# A minibinder against a Bacteroidales MerR family regulator

A lone tryptophan sits among leucines, valines and a phenylalanine on a largely helical surface of the target, a MerR family transcriptional regulator from Bacteroidales. The sequence used may be just one domain of the protein. Nothing was measured: all structures and binding effects here were computed.

Target: MDKAIEKIRFSHATRKYKYPVFEGRELIDQKTLAKMAGVSRQTVARWEELGFISRSDIGLSGNKYFVIKEVVSQLERLKDVK

Starting binder, 63 residues: MDLLEKLEEAAESGDRKAAIDFFVKVAKEYLESEDRGSEESIERVLRAFSAMAKVLDKIAAQL

A model of the two together, with the target as the first chain:
């Protein structure tokens, strides 16, 4: 059984170092988001399909990542959906 | 009661607006924290996302 806390890494700078890529944006792949939320990767994929969350193209080798700050904004929009 | 506990209670009761409001506050707390990335801060944000997952599952079930 994997320990979720030990496997989750947020990409961010400490206060002594510049974050080199995207101004303190935490970059999270689908697997990591699933572990954070305690759900399957299929569940995260369903959330994407439904439009609850989406990955951003941040220019890292064509890979798209969930950005935690953006995910928070995306989820905030769901407050007003009936 | 702590913001995280409020979030977990709102998510369990199905109060979407309250749960999302508390989630945003917990998430912003993490993103602005000087101990960001510590075990305690990571555990806290994991609990927030787990609670929010329950909210998302309820929304998805109604579509």
């Amino acid at each position: 059984m994997d320990k979720a806390i030990e496997k989750i890494r947020f990409s961010h700078a400490t206060r002594k170092y510049k974050y080199p890529v995207f101004e303190g944006r935490e970059l999270i792949d689908q697997k990591t988001l699933a572990k954070m939320a305690g759900v399957s990767r299929q569940t995260v994929a369903r959330w994407e399909e439904l439009g609850f969350i989406s990955r951003s193209d941040i220019g890292l080798s064509g890979n798209k990542y969930f950005v935690i700050k953006e995910v928070v904004s995306q989820l905030e929009r769901l407050k007003d959906v009936k | 009661m702590d913001l995280l506990e409020k979030l977990e209670e709102a998510a369990e009761s199905g109060d979407r607006k309250a749960a999302i409001d508390f989630f945003v506050k917990v998430a912003k707390e993490y993103l602005e924290s000087e101990d960001r990335g510590s075990e305690e801060s990571i555990e806290r944000v994991l609990r927030a996302f787990s609670a929010m997952a329950k909210v998302l599952d309820k929304i998805a079930a109604q579509l």

At the start, binder helix 3 covered the target's Trp47 and its neighbours Met36, Phe52 and Leu75. Helix 2 ran along target Val72, Glu76 and Lys79, and the loop between these helices reached target Glu26. In each round, a script mutated the running best.

## Helix 3 and the loop before it

Round 1 introduced Gly37Asn at a binder loop position with no steady target contact. With this mutation, predicted affinity stayed about where it was, and the starting design remained the running best. Asparagine found no partner either, which probably explains the indifference.

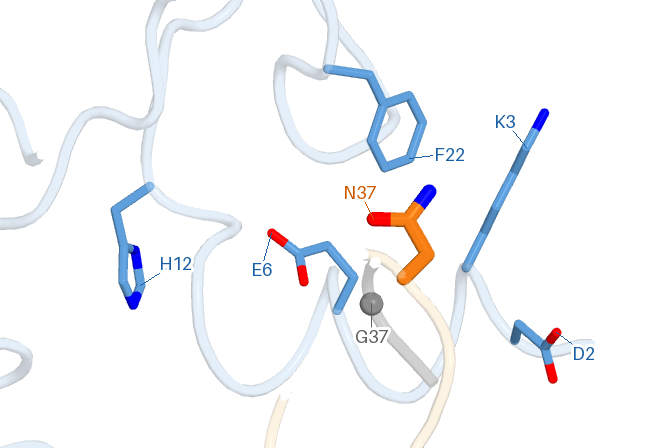
Gly37Asn near target His12 and Phe22, with the old side chain gray, the new one orange and target residues blue. In every panel, a dashed line is a polar contact in that particular model; the discussion ignores those that don't recur across predictions.

Round 2 paired Glu39Gly with Leu56Phe in helix 3. Glu39 had no lasting contact, while Leu56 lay against target Trp47, Phe52 and Leu75. Binding was predicted to weaken greatly, and the pair was dropped. The binder could not be placed with confidence. Glycine can destabilize a helix and phenylalanine can crowd a pocket, but this round could not separate the two.

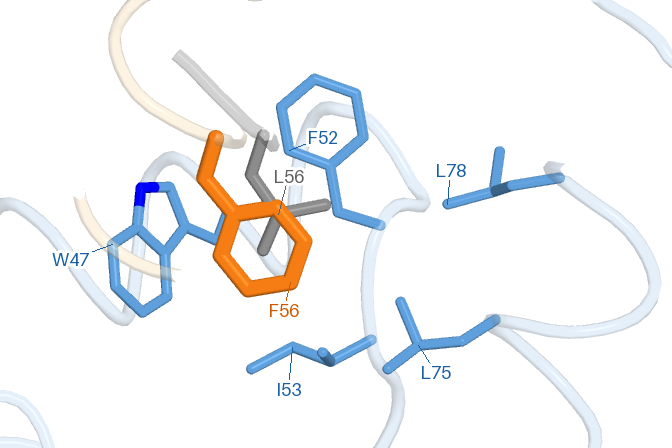
Leu56Phe among target Trp47, Phe52, Ile53, Leu75 and Leu78.

Round 3 tried Ala60Leu late in helix 3, where the alanine touched target Phe52. The mutation was likely to be highly detrimental to binding and was not kept. No reliable pose emerged, so there were no contacts to explain the loss.

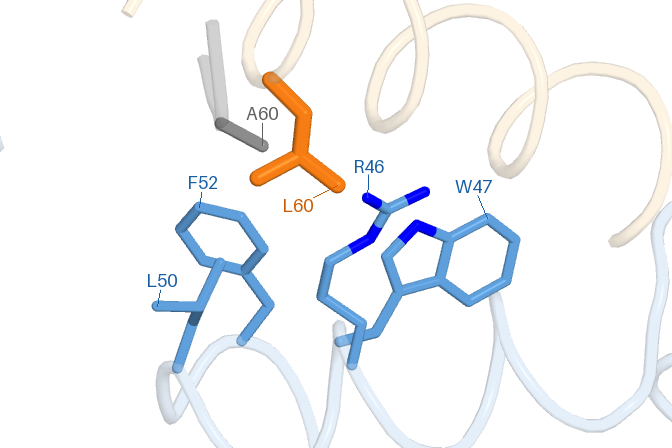
Ala60Leu beside target Arg46, Trp47, Leu50 and Phe52.

Round 4 replaced the same alanine, next to target Phe52, with a ring: Ala60Tyr. As a result, computed affinity decreased sharply, and alanine stayed. The tyrosine leaned on target Arg46 and Leu50 instead, and binder Leu63 also lost Phe52. The ring may have disturbed the seating of the helix end.

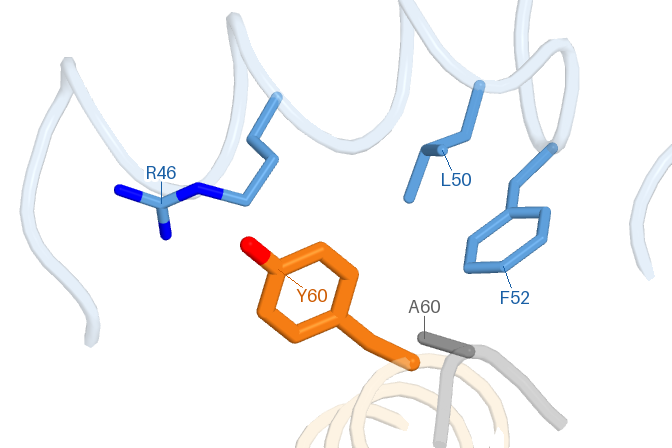
Ala60Tyr with target Arg46, Leu50 and Phe52.

Round 5 exchanged that small Phe52 contact for a polar side chain, Ala60Gln. With glutamine, predicted affinity was about the same, and the running best stood. It too reached target Arg46 and Leu50, so length alone was not the trouble. A slender, flexible side chain may fit where a branched or aromatic one cannot.

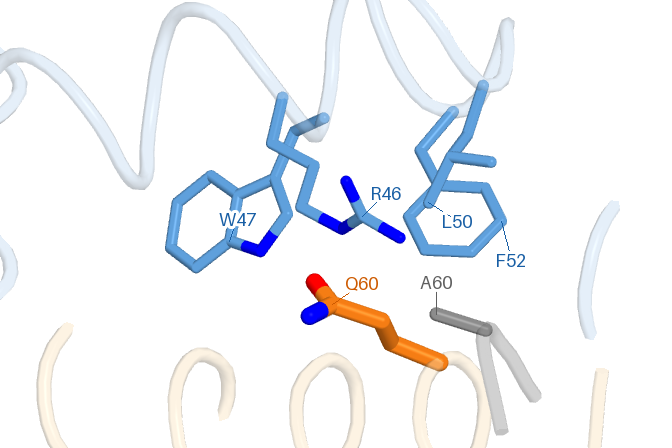
Ala60Gln near target Arg46, Trp47, Leu50 and Phe52.

Round 6 made Phe49Tyr in helix 3, where the ring nestled among target Leu33, Met36, Ala37 and Val71. The models indicated much weaker binding, and phenylalanine was retained. The pose shifted: Tyr49 met target Trp47 and Phe52, hydrogen bonding to the latter's backbone, and helix 2 rearranged its contacts. The original nonpolar pocket probably had neither room nor a partner for a hydroxyl.

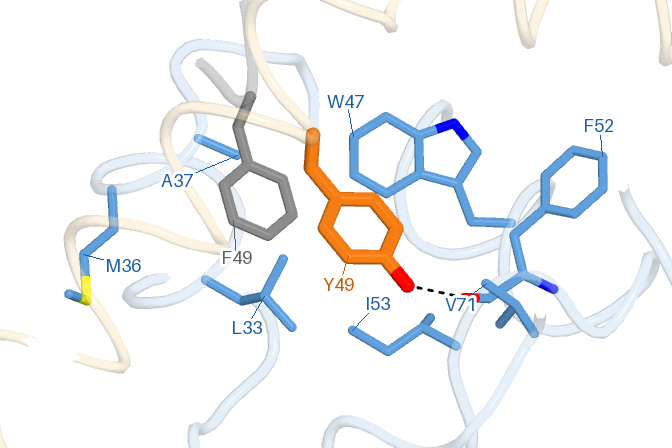
Phe49Tyr with target Leu33, Met36, Ala37, Trp47, Phe52 and Val71.

## The edges of the interface

Round 7 brought Glu34Gln to a binder loop residue that made no regular contact. It was likely neutral for binding relative to the running best and was not adopted. Glutamine also stayed clear of the target, so the charge here apparently mattered little.

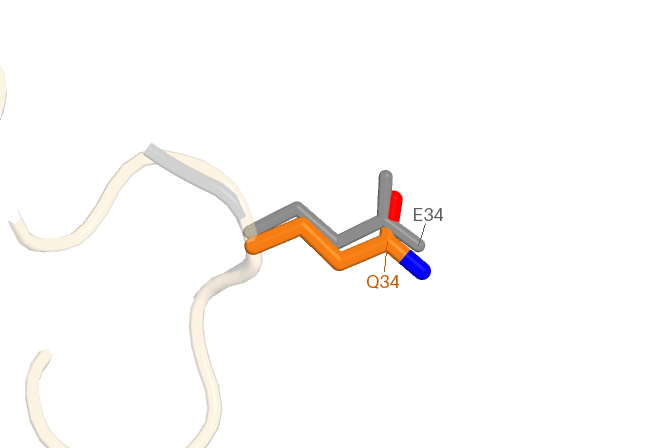
Glu34Gln, with the old binder overlaid on the new pose and no target residue near enough to draw.

Round 8 combined Lys17Arg and Tyr30Trp in helix 2. Lys17 rested against target Lys79, and Tyr30 only grazed target Glu26. Predicted affinity held, and neither was carried forward. Arg17 kept the Lys79 contact, hydrogen bonded to its backbone and formed a salt bridge with target Asp80. Trp30 reached target Tyr19 and Ile68, while binder Phe49 lost Val71. The new peripheral contacts may have been too exposed to add much.

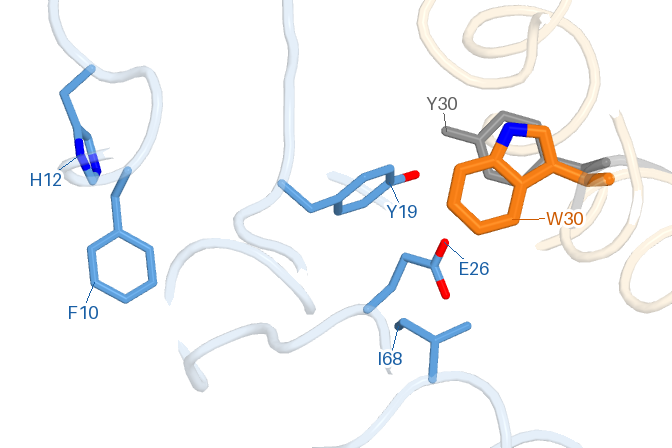
Tyr30Trp near target Tyr19, Glu26 and Ile68.

Round 9 made two swaps that preserved charge, Asp21Glu in helix 2 and Arg36Lys in the loop. Asp21 formed a salt bridge with target Lys79, while Arg36 formed one with target Glu26 and hydrogen bonded to the Gly24 backbone. With both swaps, modelled affinity was little changed, and the originals stayed. Lys36 kept the salt bridge but not the backbone bond, Glu21 scarcely reached Lys79, and binder Lys17 lost its contact there. These polar links seemed to contribute modestly, perhaps because water competes for them.

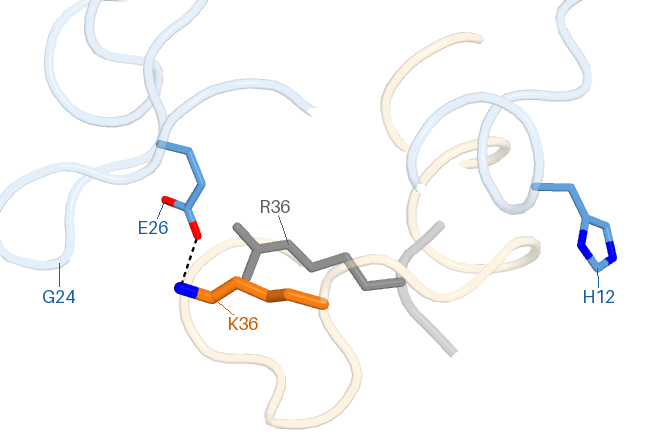
Arg36Lys with target His12, Gly24 and Glu26.

Round 10 joined Glu29Asp in helix 2 with Leu46Glu in helix 3. Glu29 had no steady partner, and Leu46 lay against target Met36. Binding was predicted to improve, and this design became the running best. Asp29 remained uninvolved, Glu46 only brushed Met36, and binder Arg36 gained packing against target Glu26. The contacts did not clearly explain the gain, and neither mutation could be credited alone.

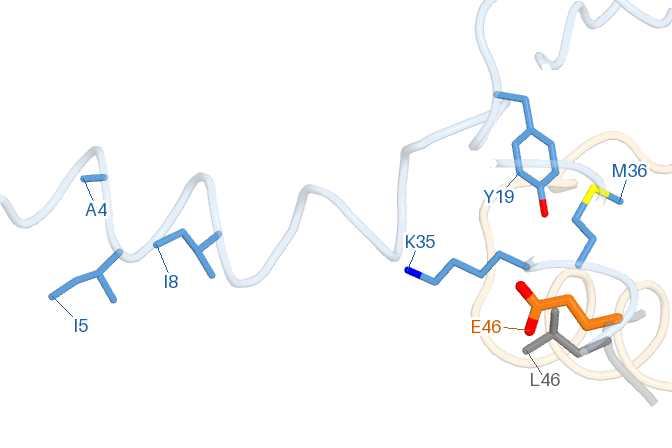
Leu46Glu near target Tyr19, Lys35 and Met36.

Round 11 tested Asp21Glu by itself, lengthening the binder residue that paired with target Lys79. The mutation was likely neutral for binding, so aspartate stayed. Glutamate again gave up the salt bridge for a marginal contact, suggesting that this ion pair was dispensable.

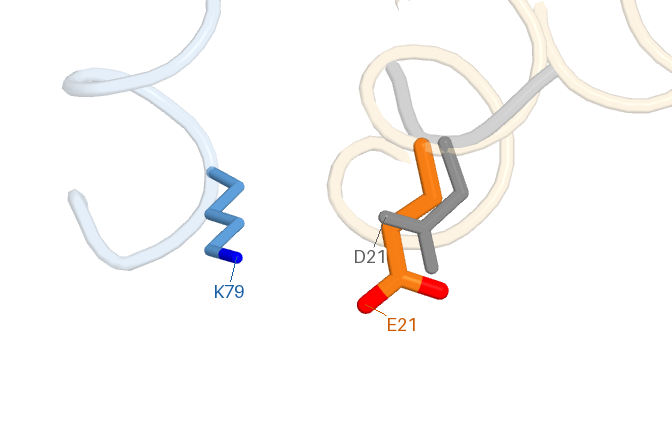
Asp21Glu beside target Lys79.

Round 12 introduced Tyr30Arg. In the running best, this binder tyrosine touched target Glu26 and hydrogen bonded to it. Computed affinity held, and tyrosine was kept. Arg30 formed a salt bridge with Glu26 as binder Arg36 lost its own, so one arginine probably just displaced the other.

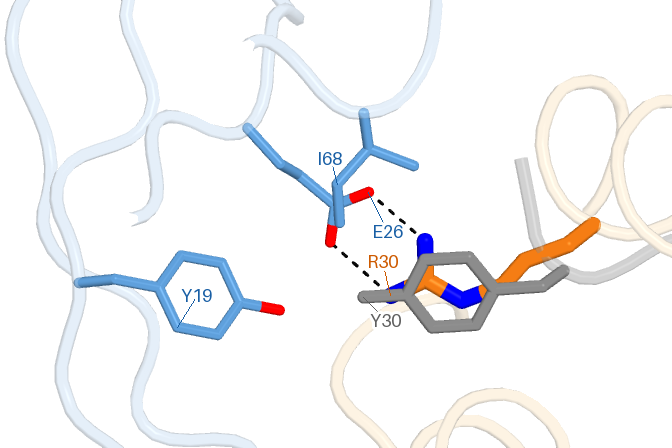
Tyr30Arg with target Tyr19, Glu26 and Ile68.

## The surface from Trp47 to Lys79

Round 13 made Glu46Asp and Leu56Glu in helix 3. Glu46 lightly touched target Met36, and Leu56 sat among target Trp47, Phe52 and Leu75. With this pair, predicted affinity fell steeply, and both were discarded. The binder took a different pose in which neither residue held a contact. Burying a charge in the hydrophobic cluster was the likelier cause, though Leu56Glu was not tested alone.

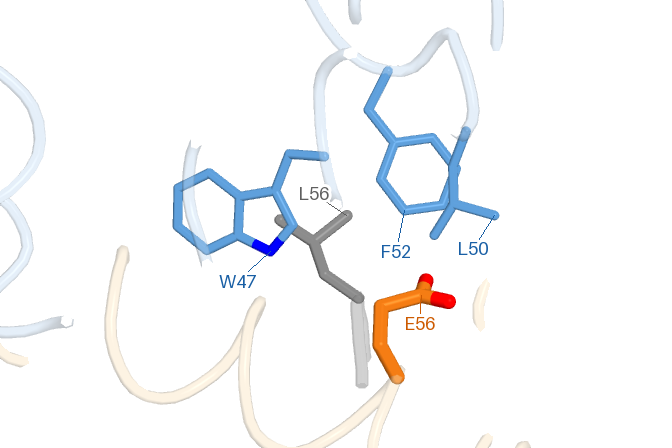
Leu56Glu near target Trp47, Leu50 and Phe52, with the old binder overlaid on the new pose.

Round 14 combined Ile20His in helix 2 with Gly37Val in the loop. Ile20 contacted target Glu76, Leu78 and Lys79, while Gly37 skimmed target Arg15. Binding was expected to weaken, and the running best was unchanged. His20 kept Leu78 and Lys79 and hydrogen bonded to the target's Leu75 backbone. Val37 met target Arg15, Lys16 and Tyr17, with a backbone hydrogen bond to Lys16. Binder Glu46 gained a hydrogen bond to target Tyr19, but binder Met52 lost Leu75. Poorer nonpolar packing or a strained loop could have outweighed the additions.

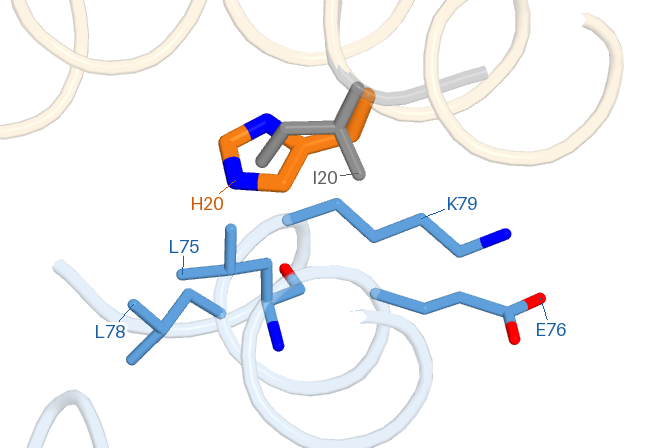
Ile20His with target Leu75, Glu76, Leu78 and Lys79.

Round 15 applied Leu56Phe alone to the binder leucine facing target Trp47, Phe52 and Leu75. It was likely beneficial for binding and entered the running best. Phenylalanine kept all three partners and added target Ile53. Binder Ile20 traded Glu76 for Leu75, while Phe23 and Ala27 lost target Val72. The ring probably filled the aromatic pocket more completely. This pointed to Glu39Gly as the problem in round 2, although the background had since changed at two positions.

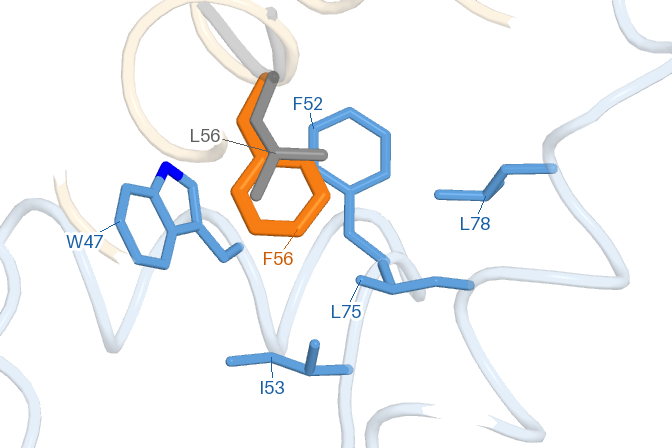
Leu56Phe among target Trp47, Phe52, Ile53, Leu75 and Leu78.

Round 16 made Lys17Asn, shortening the helix 2 side chain that lay along target Lys79. Predicted affinity held, and lysine was retained. Asparagine kept that contact and hydrogen bonded to target Asp80, including its backbone. As with arginine, extra polar bonds at this edge seemed to bring little.

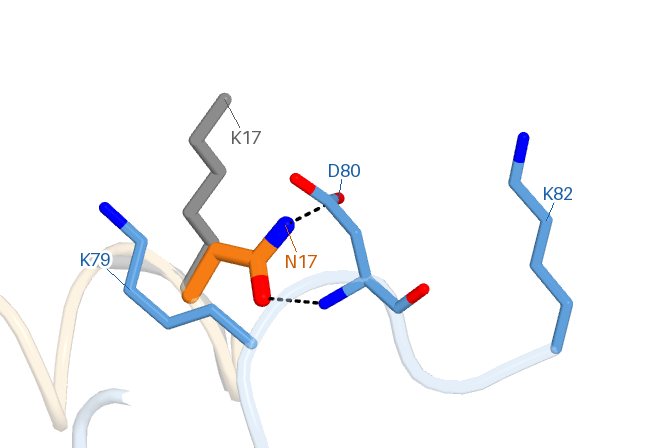
Lys17Asn near target Lys79, Asp80 and Lys82.

## The whole interface

The best design overall came from round 15 and carried Glu29Asp, Leu46Glu and Leu56Phe. It was predicted to bind far better than the start, with a confidently modelled interface. In this model, binder Glu46 formed a salt bridge with target Lys16 and a hydrogen bond to target Tyr17, a possible reason an acid suited that position.

Final binder: MDLLEKLEEAAESGDRKAAIDFFVKVAKDYLESEDRGSEESIERVERAFSAMAKVFDKIAAQL

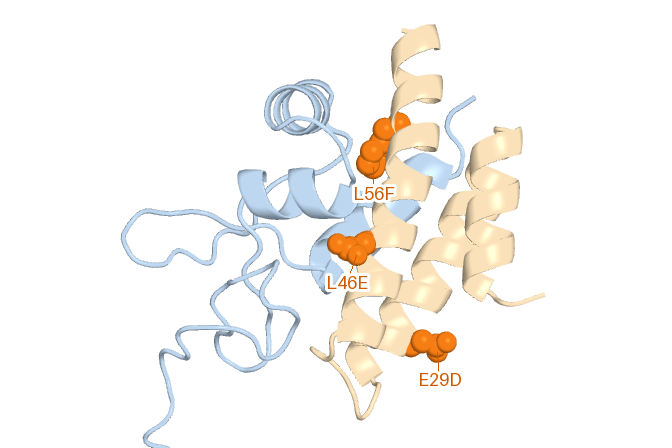
The final complex, with the target pale blue, the binder pale orange and side chains that differ from the start as orange spheres.

The predictions favored a hydrophobic centre carried by two binder phenylalanines: Phe49 against target Leu33, Met36, Ala37 and Val71, and Phe56 against target Trp47, Phe52, Ile53 and Leu75. Nonpolar Ile20, Phe23 and Met52 completed the packing around target Leu75. Position 60 accepted alanine or glutamine, and Glu46 with Asp29 was preferred as a pair. Binder positions 17, 21, 30, 34 and 36 tolerated the changes tried without gaining from them.

The predictions argued against a hydroxyl on the ring at 49 and against leucine or tyrosine at 60. On the weaker evidence of paired mutations, they also disfavored a charge at 56, glycine at 39, and histidine at 20 together with valine at 37.